Questions and predictions on a minibinder for a PRELI/MSF1 domain-containing protein

The target is a PRELI/MSF1 domain-containing protein from Agaricomycetes.

Target sequence: MHFFSQNFDYEHPWAHVIIGMWHKYPNQHCSHVVSVDVLDRSVDPETGIIRTERILGCKQKAPAWVVRLFGGSEDAFVREISFVDPATQNATITSVNLSLSQFATCYERIRYSPNFAQPNHTLFKQTAEVQARMTIWRSAADGLERWLVQRFEQNAHLGKAGFTDVLRRLWEEREQLQMQAAR

Starting binder sequence: MMGAPIIDSEEEKRKLRELLRVVWENAESKSVSEIYEELRRKFSDEEIEFYFGDNPEEFVDVLVPLAKFLKKNGLTLDHLVEFYEFLQNFFV

The two are predicted to dock like this:
Amino acid sequence: MHFFSQNFDYEHPWAHVIIGMWHKYPNQHCSHVVSVDVLDRSVDPETGIIRTERILGCKQKAPAWVVRLFGGSEDAFVREISFVDPATQNATITSVNLSLSQFATCYERIRYSPNFAQPNHTLFKQTAEVQARMTIWRSAADGLERWLVQRFEQNAHLGKAGFTDVLRRLWEEREQLQMQAAR
Amino acid sequence: MMGAPIIDSEEEKRKLRELLRVVWENAESKSVSEIYEELRRKFSDEEIEFYFGDNPEEFVDVLVPLAKFLKKNGLTLDHLVEFYEFLQNFFV
């Protein structure tokens, strides 16, 4: 089992970042996610915390021959559970791959919270845990996990840059609409 | 370009295939250490690390049993390349 973690500061207020996160899929900036299905959404009546459970469908499919030899499904699905607390401005998102878990599992946790040291900025904290599951890799599990974590880290850096661009574009669009409404 | 795959040019895909060919051709006849030394004779350390990560000999140890399994099932180097690309994008 191997771990990845990173922290990042987005130059936008927490509420804006949460809106960006909710509108992130599907769109041209996150093309690997091709479907989003909300399985459940509830609000805790005492706290106001919004729990959302989603299934994300991913463009990357297992090749047909992989499914024939190793089983499973050629569709790639991720289960995502989020808790958004508007009162404290904390959001946590946990996700796990539902398909292809016979090869490896990735447990991801993301947290968004205000950066109290930088007004109108948002802290991003991400951890991922990768475990190789296949028996053919029993003696090489560490090597596979380390390689997968390195690839996850590289993709996370690309995703961070892409989300930064999404947040900037949404901010500019919001400002344009506000100027139009003020006329 | 947002969310671009790590390996996305035809040149990078061609190089990946060359690296995987060394593993594929030698998986049944040579040790992991011997295969890694063959890779180091043909490619720079930077090239090997780009595809196989910071511990490339350890990743050769991952690829060898996979290559043997694919060969046992009548599959080819193209299938090993496809599987690598699938794994690379597993968590995107």

Every structure and every effect on binding described here is computed from models, and none has been tested in the laboratory.

Round 1. Does binding rise when the starting design, the first incumbent, takes F83D and F91Y together? Binder Phe83, on the last helix, packs on target Trp65, Val66, Phe103 and Trp137. Binder Phe91, in the C-terminal loop, packs on target Thr105, Cys106, Val130, Leu148 and Phe152.

Prediction: No, it falls. Asp83 keeps Trp65, now with a hydrogen bond, and touches Pro63, but loses Val66, Phe103 and Trp137. Tyr91 keeps only Cys106 and Phe152. A likely reason is that a charged side chain is a poor substitute for an aromatic ring on so greasy a surface, though the two mutations can't be separated. The starting design remains the incumbent.

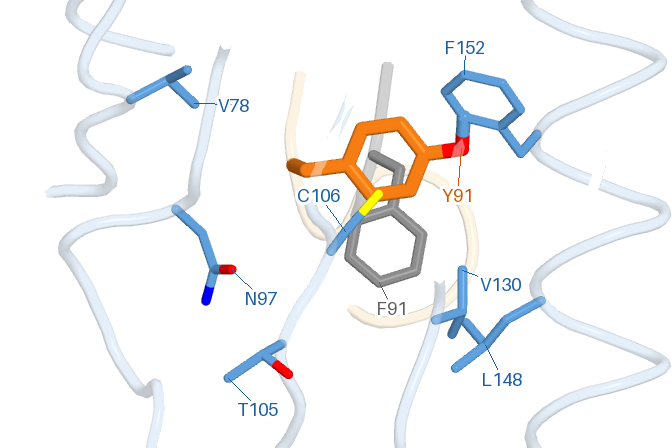
Close-up of F91Y, with the old side chain in gray, the new one in orange and target residues including Cys106, Val130 and Phe152 in blue. Each close-up shows one of several predicted models, with close polar atoms joined by dashes; the description keeps to bonds found in a majority of the models.

Round 2. Quick question: do V62P and F90L make the starting design bind the target better? Binder Val62, on the fourth helix, packs on target Trp137, Gly143 and Leu144, and its backbone hydrogen-bonds to Trp137. Binder Phe90, in the C-terminal loop, packs on target Leu100 and Ala104.

Prediction: Yes, binding goes up. Pro62 keeps all of Val62's contacts, backbone hydrogen bond included, and adds Ala140. Leu90 holds on to Leu100 but gives up Ala104. Elsewhere, binder Met1 now packs on target Phe124. Proline is compact and nonpolar, which probably suits the surface around Trp137, but the gain belongs to the pair. Both mutations are carried forward in the new incumbent.

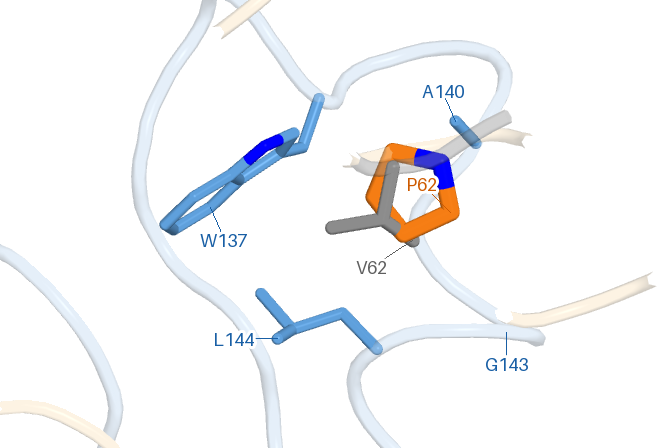
Close-up of V62P beside target residues Trp137, Ala140, Gly143 and Leu144.

Round 3. N55Y with H79W: keep or toss, binding-wise? Binder Asn55, in the loop before the fourth helix, packs on target Arg146. Binder His79, on the last helix, packs on target Trp65.

Prediction: Toss; binding worsens by a large margin. Tyr55 hardly meets Arg146 at all, while Trp79 still packs on Trp65. Nearby, binder Glu58 loses its packing on target Gly143, and binder Glu82 loses its hydrogen bond to Trp65. Perhaps the bulkier side chains disturb these neighbors, but the contacts don't fully account for so large a drop. The incumbent from round 2 stays.

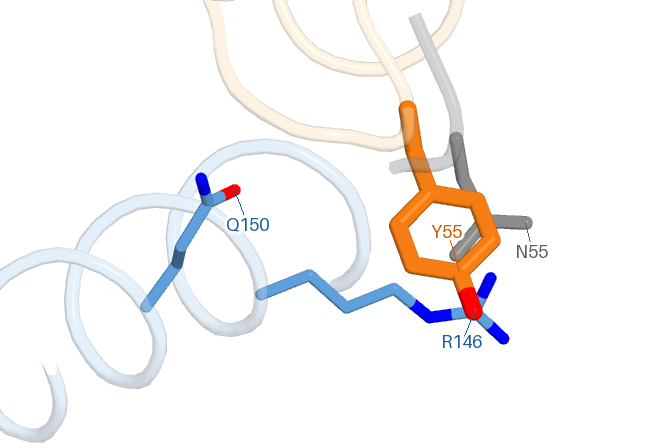
Close-up of N55Y beside target residues Arg146 and Gln150.

Round 4. Does binding rise after E58H and F59Q? Binder Glu58, on the fourth helix, packs on target Asp142 and Gly143 and forms a salt bridge with target Arg146, although its charge also sits near that of Asp142. Its neighbor Phe59 packs on target Trp147.

Prediction: No, it falls, and steeply. His58 keeps a hydrogen bond to Arg146 but no salt bridge. Gln59 still packs on Trp147 and gains a hydrogen bond to the backbone of Gly143. Losing a full negative charge opposite Arg146 probably hurts, and a polar side chain may serve Trp147 less well than a ring; the round can't weigh one against the other. The incumbent is unchanged.

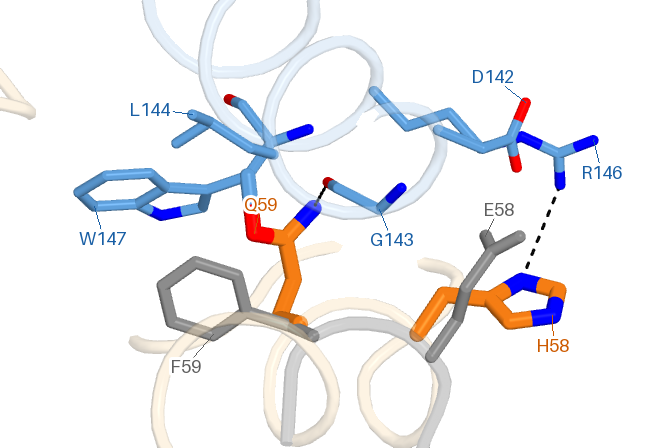
Close-up of E58H and F59Q beside target residues Asp142, Gly143, Leu144, Arg146 and Trp147.

Round 5. Quick question: do D8Y and P65I help the incumbent bind the target better? Binder Asp8, in the N-terminal loop, has no steady contact with the target. Binder Pro65, on the fourth helix, only grazes target Ile136 and Trp137.

Prediction: Yes, binding goes up. Tyr8 forms a hydrogen bond to target Arg151, and Ile65 now packs firmly on Ile136 and Trp137. The plausible reading is that two positions contributing little begin to contribute, one through a polar contact and the other through greasy bulk, with no way to tell which matters more. Both mutations join V62P and F90L in the new incumbent.

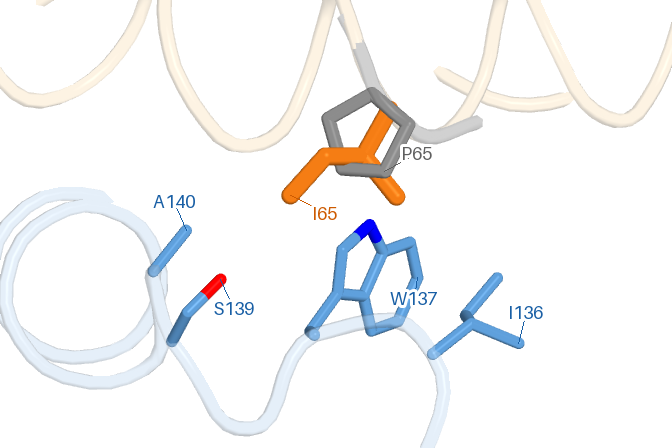
Close-up of P65I beside target residues Ile136, Trp137, Ser139 and Ala140.

Round 6. M1I with A4V: keep or toss, binding-wise? Binder Met1, at the start of the N-terminal loop, packs on target Cys106 and Glu108. Binder Ala4 packs on target Leu158 and pairs with Asn155 through backbone hydrogen bonds.

Prediction: Toss; binding worsens. Ile1 shifts to target Lys24 and Ile110, with a backbone hydrogen bond to Glu80. Val4 keeps everything Ala4 has and adds Gly159. At the other end of the binder, Asn89 and Val92 lose their backbone hydrogen bonds to target Lys61, which may be part of the cost, but the contacts give no clear cause. The incumbent from round 5 stands.

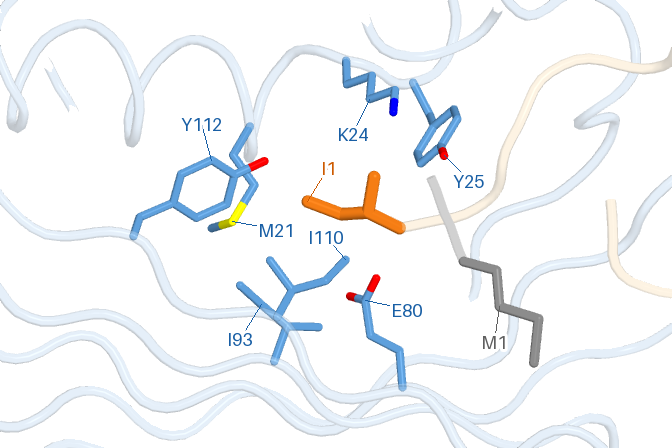
Close-up of M1I beside target residues including Lys24, Glu80 and Ile110.

Round 7. Does binding rise after E58K and F91R? In the incumbent, binder Glu58 packs on target Gly143 and Arg146 and forms a salt bridge with Arg146. Binder Phe91 packs on target Asn97, Ala104, Thr105, Cys106, Val130 and Phe152.

Prediction: No, it falls. Lys58 switches partners, forming a salt bridge with target Asp142. Arg91 packs on Val78, Cys106 and Phe152, hydrogen-bonds to Ser95 and the backbone of Cys106, and forms a salt bridge with Glu108. These new polar contacts don't make up the loss, perhaps because Lys58 now brings positive charge near Arg146 while Arg91 gives up much of the ring's greasy packing. The incumbent holds.

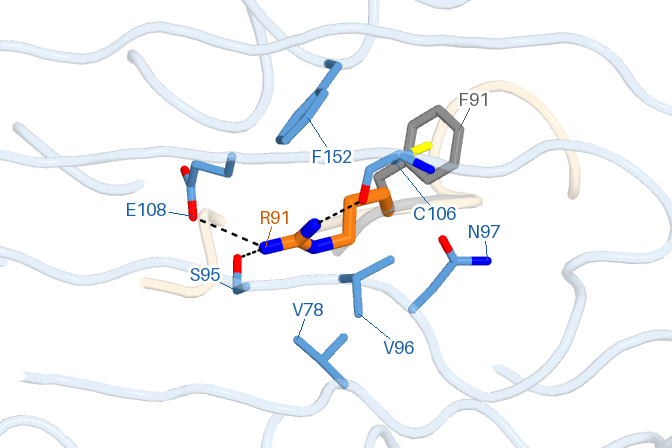
Close-up of F91R beside target residues including Ser95, Cys106, Glu108 and Phe152.

Round 8. Quick question: do F69V and L90Y make the incumbent bind better? Binder Phe69, on the fourth helix, packs on target Leu69, Phe70 and Ile136. Binder Leu90 packs on target Leu100 and Ala104.

Prediction: No, it binds worse. Val69 reaches only Phe70. Tyr90 adds Phe103 to Leu90's contacts and hydrogen-bonds to the backbones of Leu100 and Ala104. Since position 90 gains contacts while position 69 loses them, the smaller side chain at 69 is the likelier culprit, though this remains a guess. Neither mutation is carried forward.

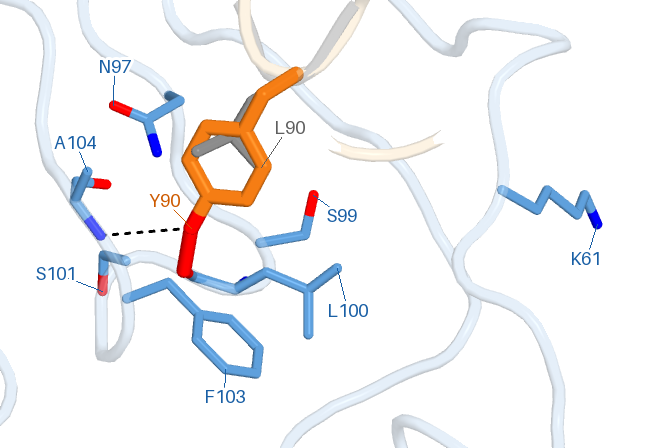
Close-up of L90Y beside target residues including Leu100, Phe103 and Ala104.

Round 9. F59K with F91L: keep or toss, binding-wise? Binder Phe59 packs on target Leu144 and Trp147, and binder Phe91 fills the same greasy site as in round 7.

Prediction: Toss; binding worsens. Lys59 keeps Trp147 but loses Leu144. Leu91 keeps only Cys106 and Val130. The N-terminal loop shifts as well, with binder Ala4 losing contacts to target Asn155 and Leu158. Leucine is greasy but smaller than phenylalanine, so it probably fills the site around Cys106 less completely, while the lysine puts a charge where a ring was. The incumbent stays as it was.

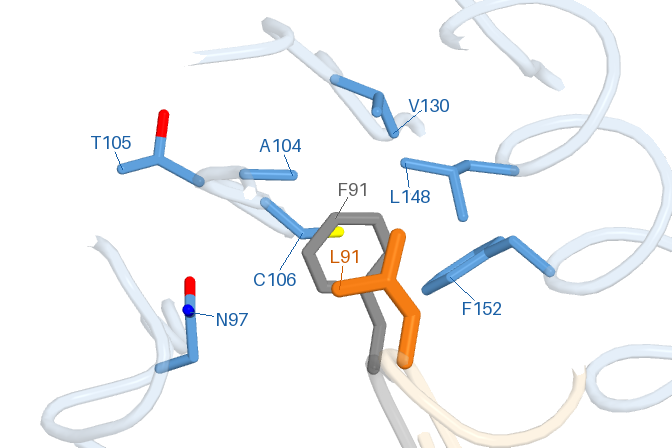
Close-up of F91L beside target residues including Ala104, Cys106, Val130 and Phe152.

Round 10. Does binding rise after F86M and N89Q? Binder Phe86, on the last helix, packs on target Lys61, Ala62, Pro63, Val66, Leu100 and Phe103. Binder Asn89 hydrogen-bonds to target Asn155 and, through its backbone, to Lys61.

Prediction: No, it stays flat. Met86 keeps Ala62, Val66 and Phe103, and Gln89 keeps both hydrogen bonds. Methionine is also large and nonpolar, and glutamine carries the same amide group as asparagine, which probably explains the small effect. The incumbent keeps its place.

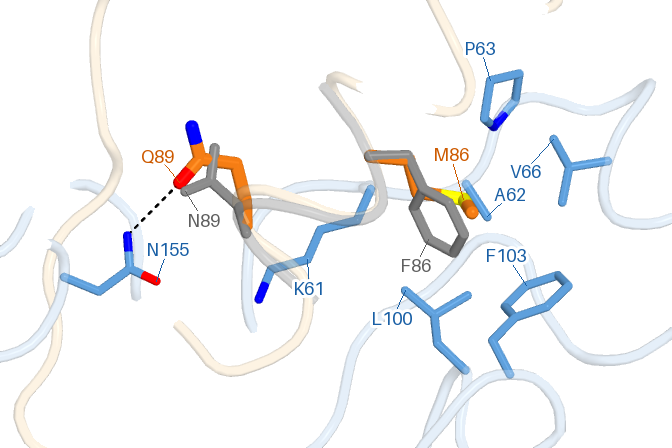
Close-up of F86M and N89Q beside target residues including Ala62, Val66, Phe103 and Asn155.

Round 11. Quick question: do F86V and L90I make the incumbent bind better? Phe86 has the broad contacts given in round 10, and Leu90 packs on target Leu100 and Ala104.

Prediction: No, binding stays about the same. Val86 packs only on Pro63, with a new backbone hydrogen bond to target Gln60. Ile90 keeps Leu100 and trades Ala104 for Phe103. So much contact lost at position 86 for no predicted change suggests that this edge of the interface is forgiving, unless Ile90 makes up the difference. The incumbent is retained.

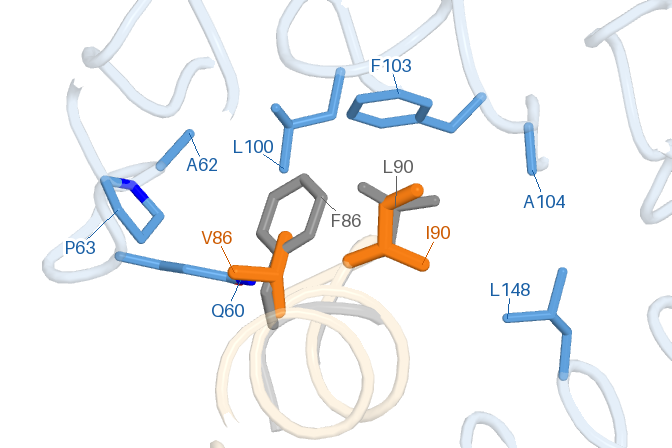
Close-up of F86V and L90I beside target residues including Pro63, Leu100, Phe103 and Ala104.

Round 12. G3D with D61A: keep or toss, binding-wise? Binder Gly3, in the N-terminal loop, lies only lightly against target His32, Asn155, Ala156 and Gly159. Binder Asp61, on the fourth helix, packs on target Ala140.

Prediction: Either. Binding is unaffected. Asp3 forms a salt bridge with target Lys24 and packs on Asn155, Ala156 and Gly159, but its charge also lies near that of Glu108. Ala61 hardly touches Ala140. The attraction to Lys24 may be offset by repulsion from Glu108. The incumbent remains.

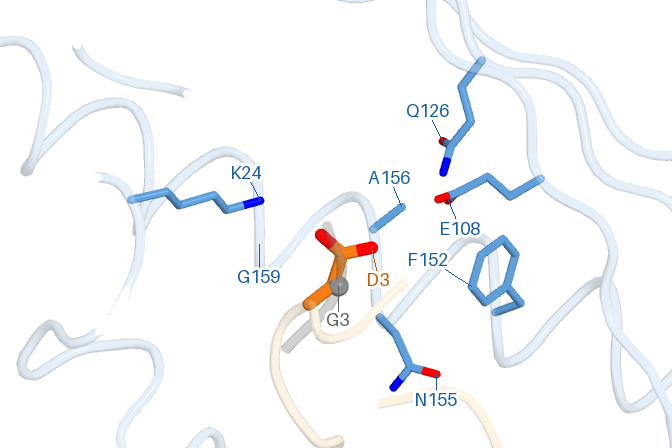
Close-up of G3D beside target residues including Lys24, Glu108, Asn155 and Gly159.

Round 13. Does binding rise after F86Y and L87V? Phe86 is as before, and its neighbor Leu87 packs on target Trp137 and Trp147.

Prediction: No, it stays flat. Tyr86 keeps Lys61, Ala62, Pro63 and Leu100 and adds Gln60, but leaves Val66 and Phe103. Val87 keeps Trp147 and swaps Trp137 for Phe103. Both replacements broadly preserve the character of the originals, a ring for a ring and a greasy side chain for another, which probably keeps the effect small. The incumbent is unchanged.

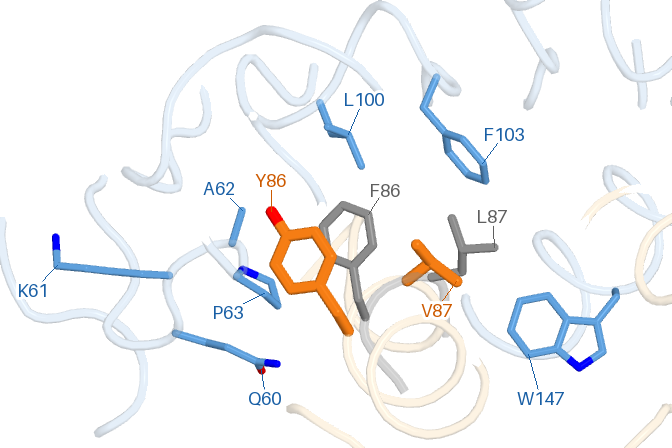
Close-up of F86Y and L87V beside target residues including Lys61, Pro63, Phe103 and Trp147.

Round 14. Quick question: do F52M and F83K make the incumbent bind better? Binder Phe52, on the third helix, only brushes target Trp147 and Gln150. Binder Phe83 packs on target Trp65, Val66, Phe70, Phe103 and Trp137.

Prediction: No, it binds much worse. Met52 still brushes Trp147. Lys83 keeps Trp65, Phe70 and Phe103 but loses Val66 and Trp137, and binder Leu87 loses Trp137 too. Placing a positive charge among aromatic and greasy target residues is the likeliest cause, since Phe52 has little contact to lose. The incumbent stays.

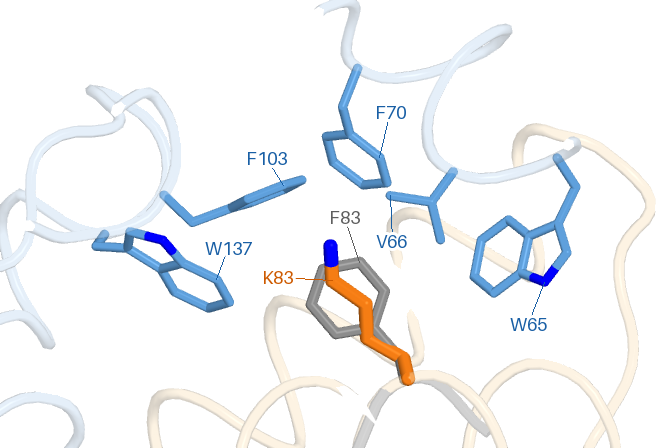
Close-up of F83K beside target residues Trp65, Val66, Phe70, Phe103 and Trp137.

Round 15. F69Y with E82S: keep or toss, binding-wise? Phe69 packs on target Leu69, Phe70 and Ile136. Binder Glu82, on the last helix, packs on target Pro63 and Trp65 and hydrogen-bonds to Trp65.

Prediction: Either. Binding is unaffected. Tyr69 keeps all three contacts, as might be expected when one ring replaces another. Ser82 is too short to do more than skim Pro63 and Trp65, so Glu82's hydrogen bond seems to add little here. The incumbent holds.

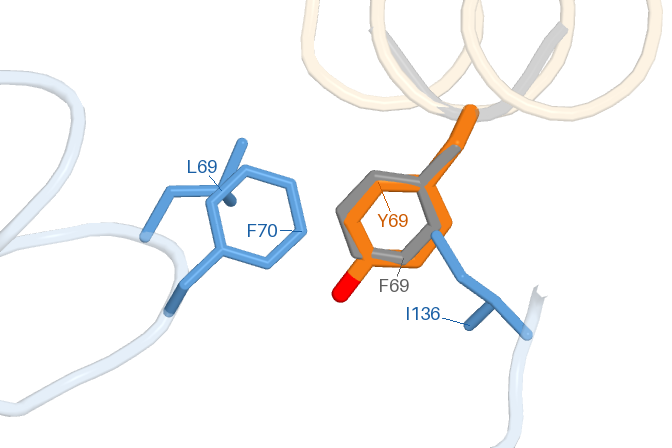
Close-up of F69Y beside target residues Leu69, Phe70 and Ile136.

Round 16. Does binding rise after F52L and Q88M? Phe52 only brushes target Trp147 and Gln150, while binder Gln88, on the last helix, packs on target Trp147 and Arg151.

Prediction: No, it stays flat. Leu52 still brushes Trp147, and Met88 keeps both of Gln88's contacts. Binder Tyr8, Phe50 and Tyr51 all lose hydrogen bonds to Arg151, yet the estimate doesn't move, and the contacts don't show why. Neither mutation is adopted.

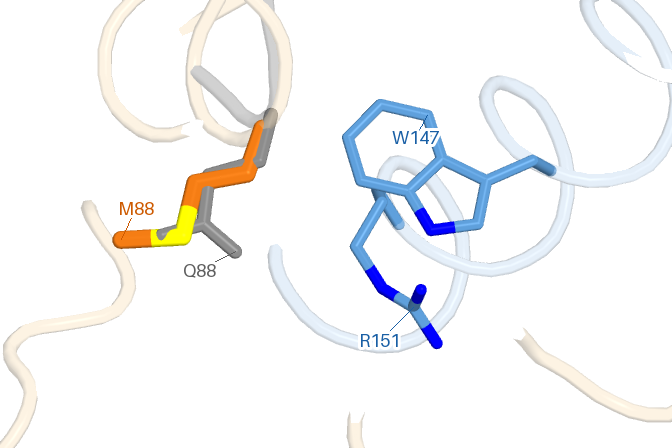
Close-up of Q88M beside target residues Trp147 and Arg151.

Which design ends up best? The incumbent from round 5, which carries V62P, F90L, D8Y and P65I, is predicted to bind far better than the starting design.

Final binder sequence: MMGAPIIYSEEEKRKLRELLRVVWENAESKSVSEIYEELRRKFSDEEIEFYFGDNPEEFVDPLVILAKFLKKNGLTLDHLVEFYEFLQNLFV

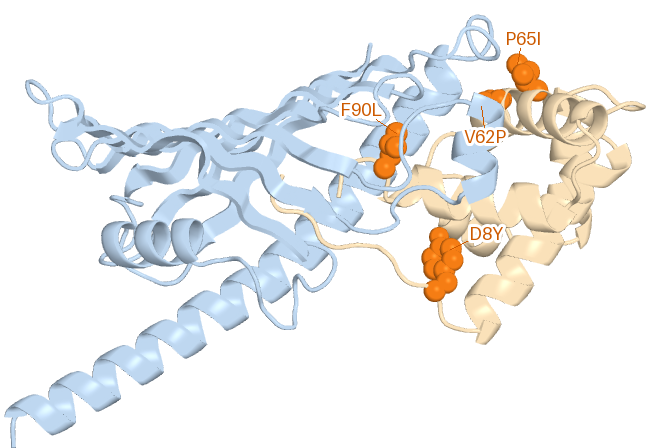
The whole final complex, with the target in pale blue, the binder in pale orange and the side chains that differ from the start as orange spheres.

What does this target want from a binder, as far as the predictions go?

Prediction: They favor large, greasy side chains, aromatic at the key points. Phe83 belongs among target Trp65, Val66, Phe70, Phe103 and Trp137; both charged replacements come out worse. Phe91 suits the site around Cys106, Val130 and Phe152, where tyrosine, arginine and leucine all appear in losing pairs. Phe59 against Trp147 looks similar, with glutamine and lysine both in losing pairs. At position 69 a ring seems preferable to valine.

Around Trp137, compact or branched nonpolar residues are favored, as with Pro62 and Ile65. Opposite Arg146, a negative charge at position 58 looks best, since histidine and lysine both accompany losses. Tyr8, reaching Arg151, belongs to an improving pair, though its own share is unknown.

Other places are more tolerant. Position 86 accepts methionine, valine or tyrosine, and position 90 seems content with leucine or isoleucine. The things to avoid are charges in the greasy center, shrinking the side chain at 91, and bulky changes at 55 and 79 together. Because every round changes two residues at once, each of these lessons is an inference that single mutations could sharpen.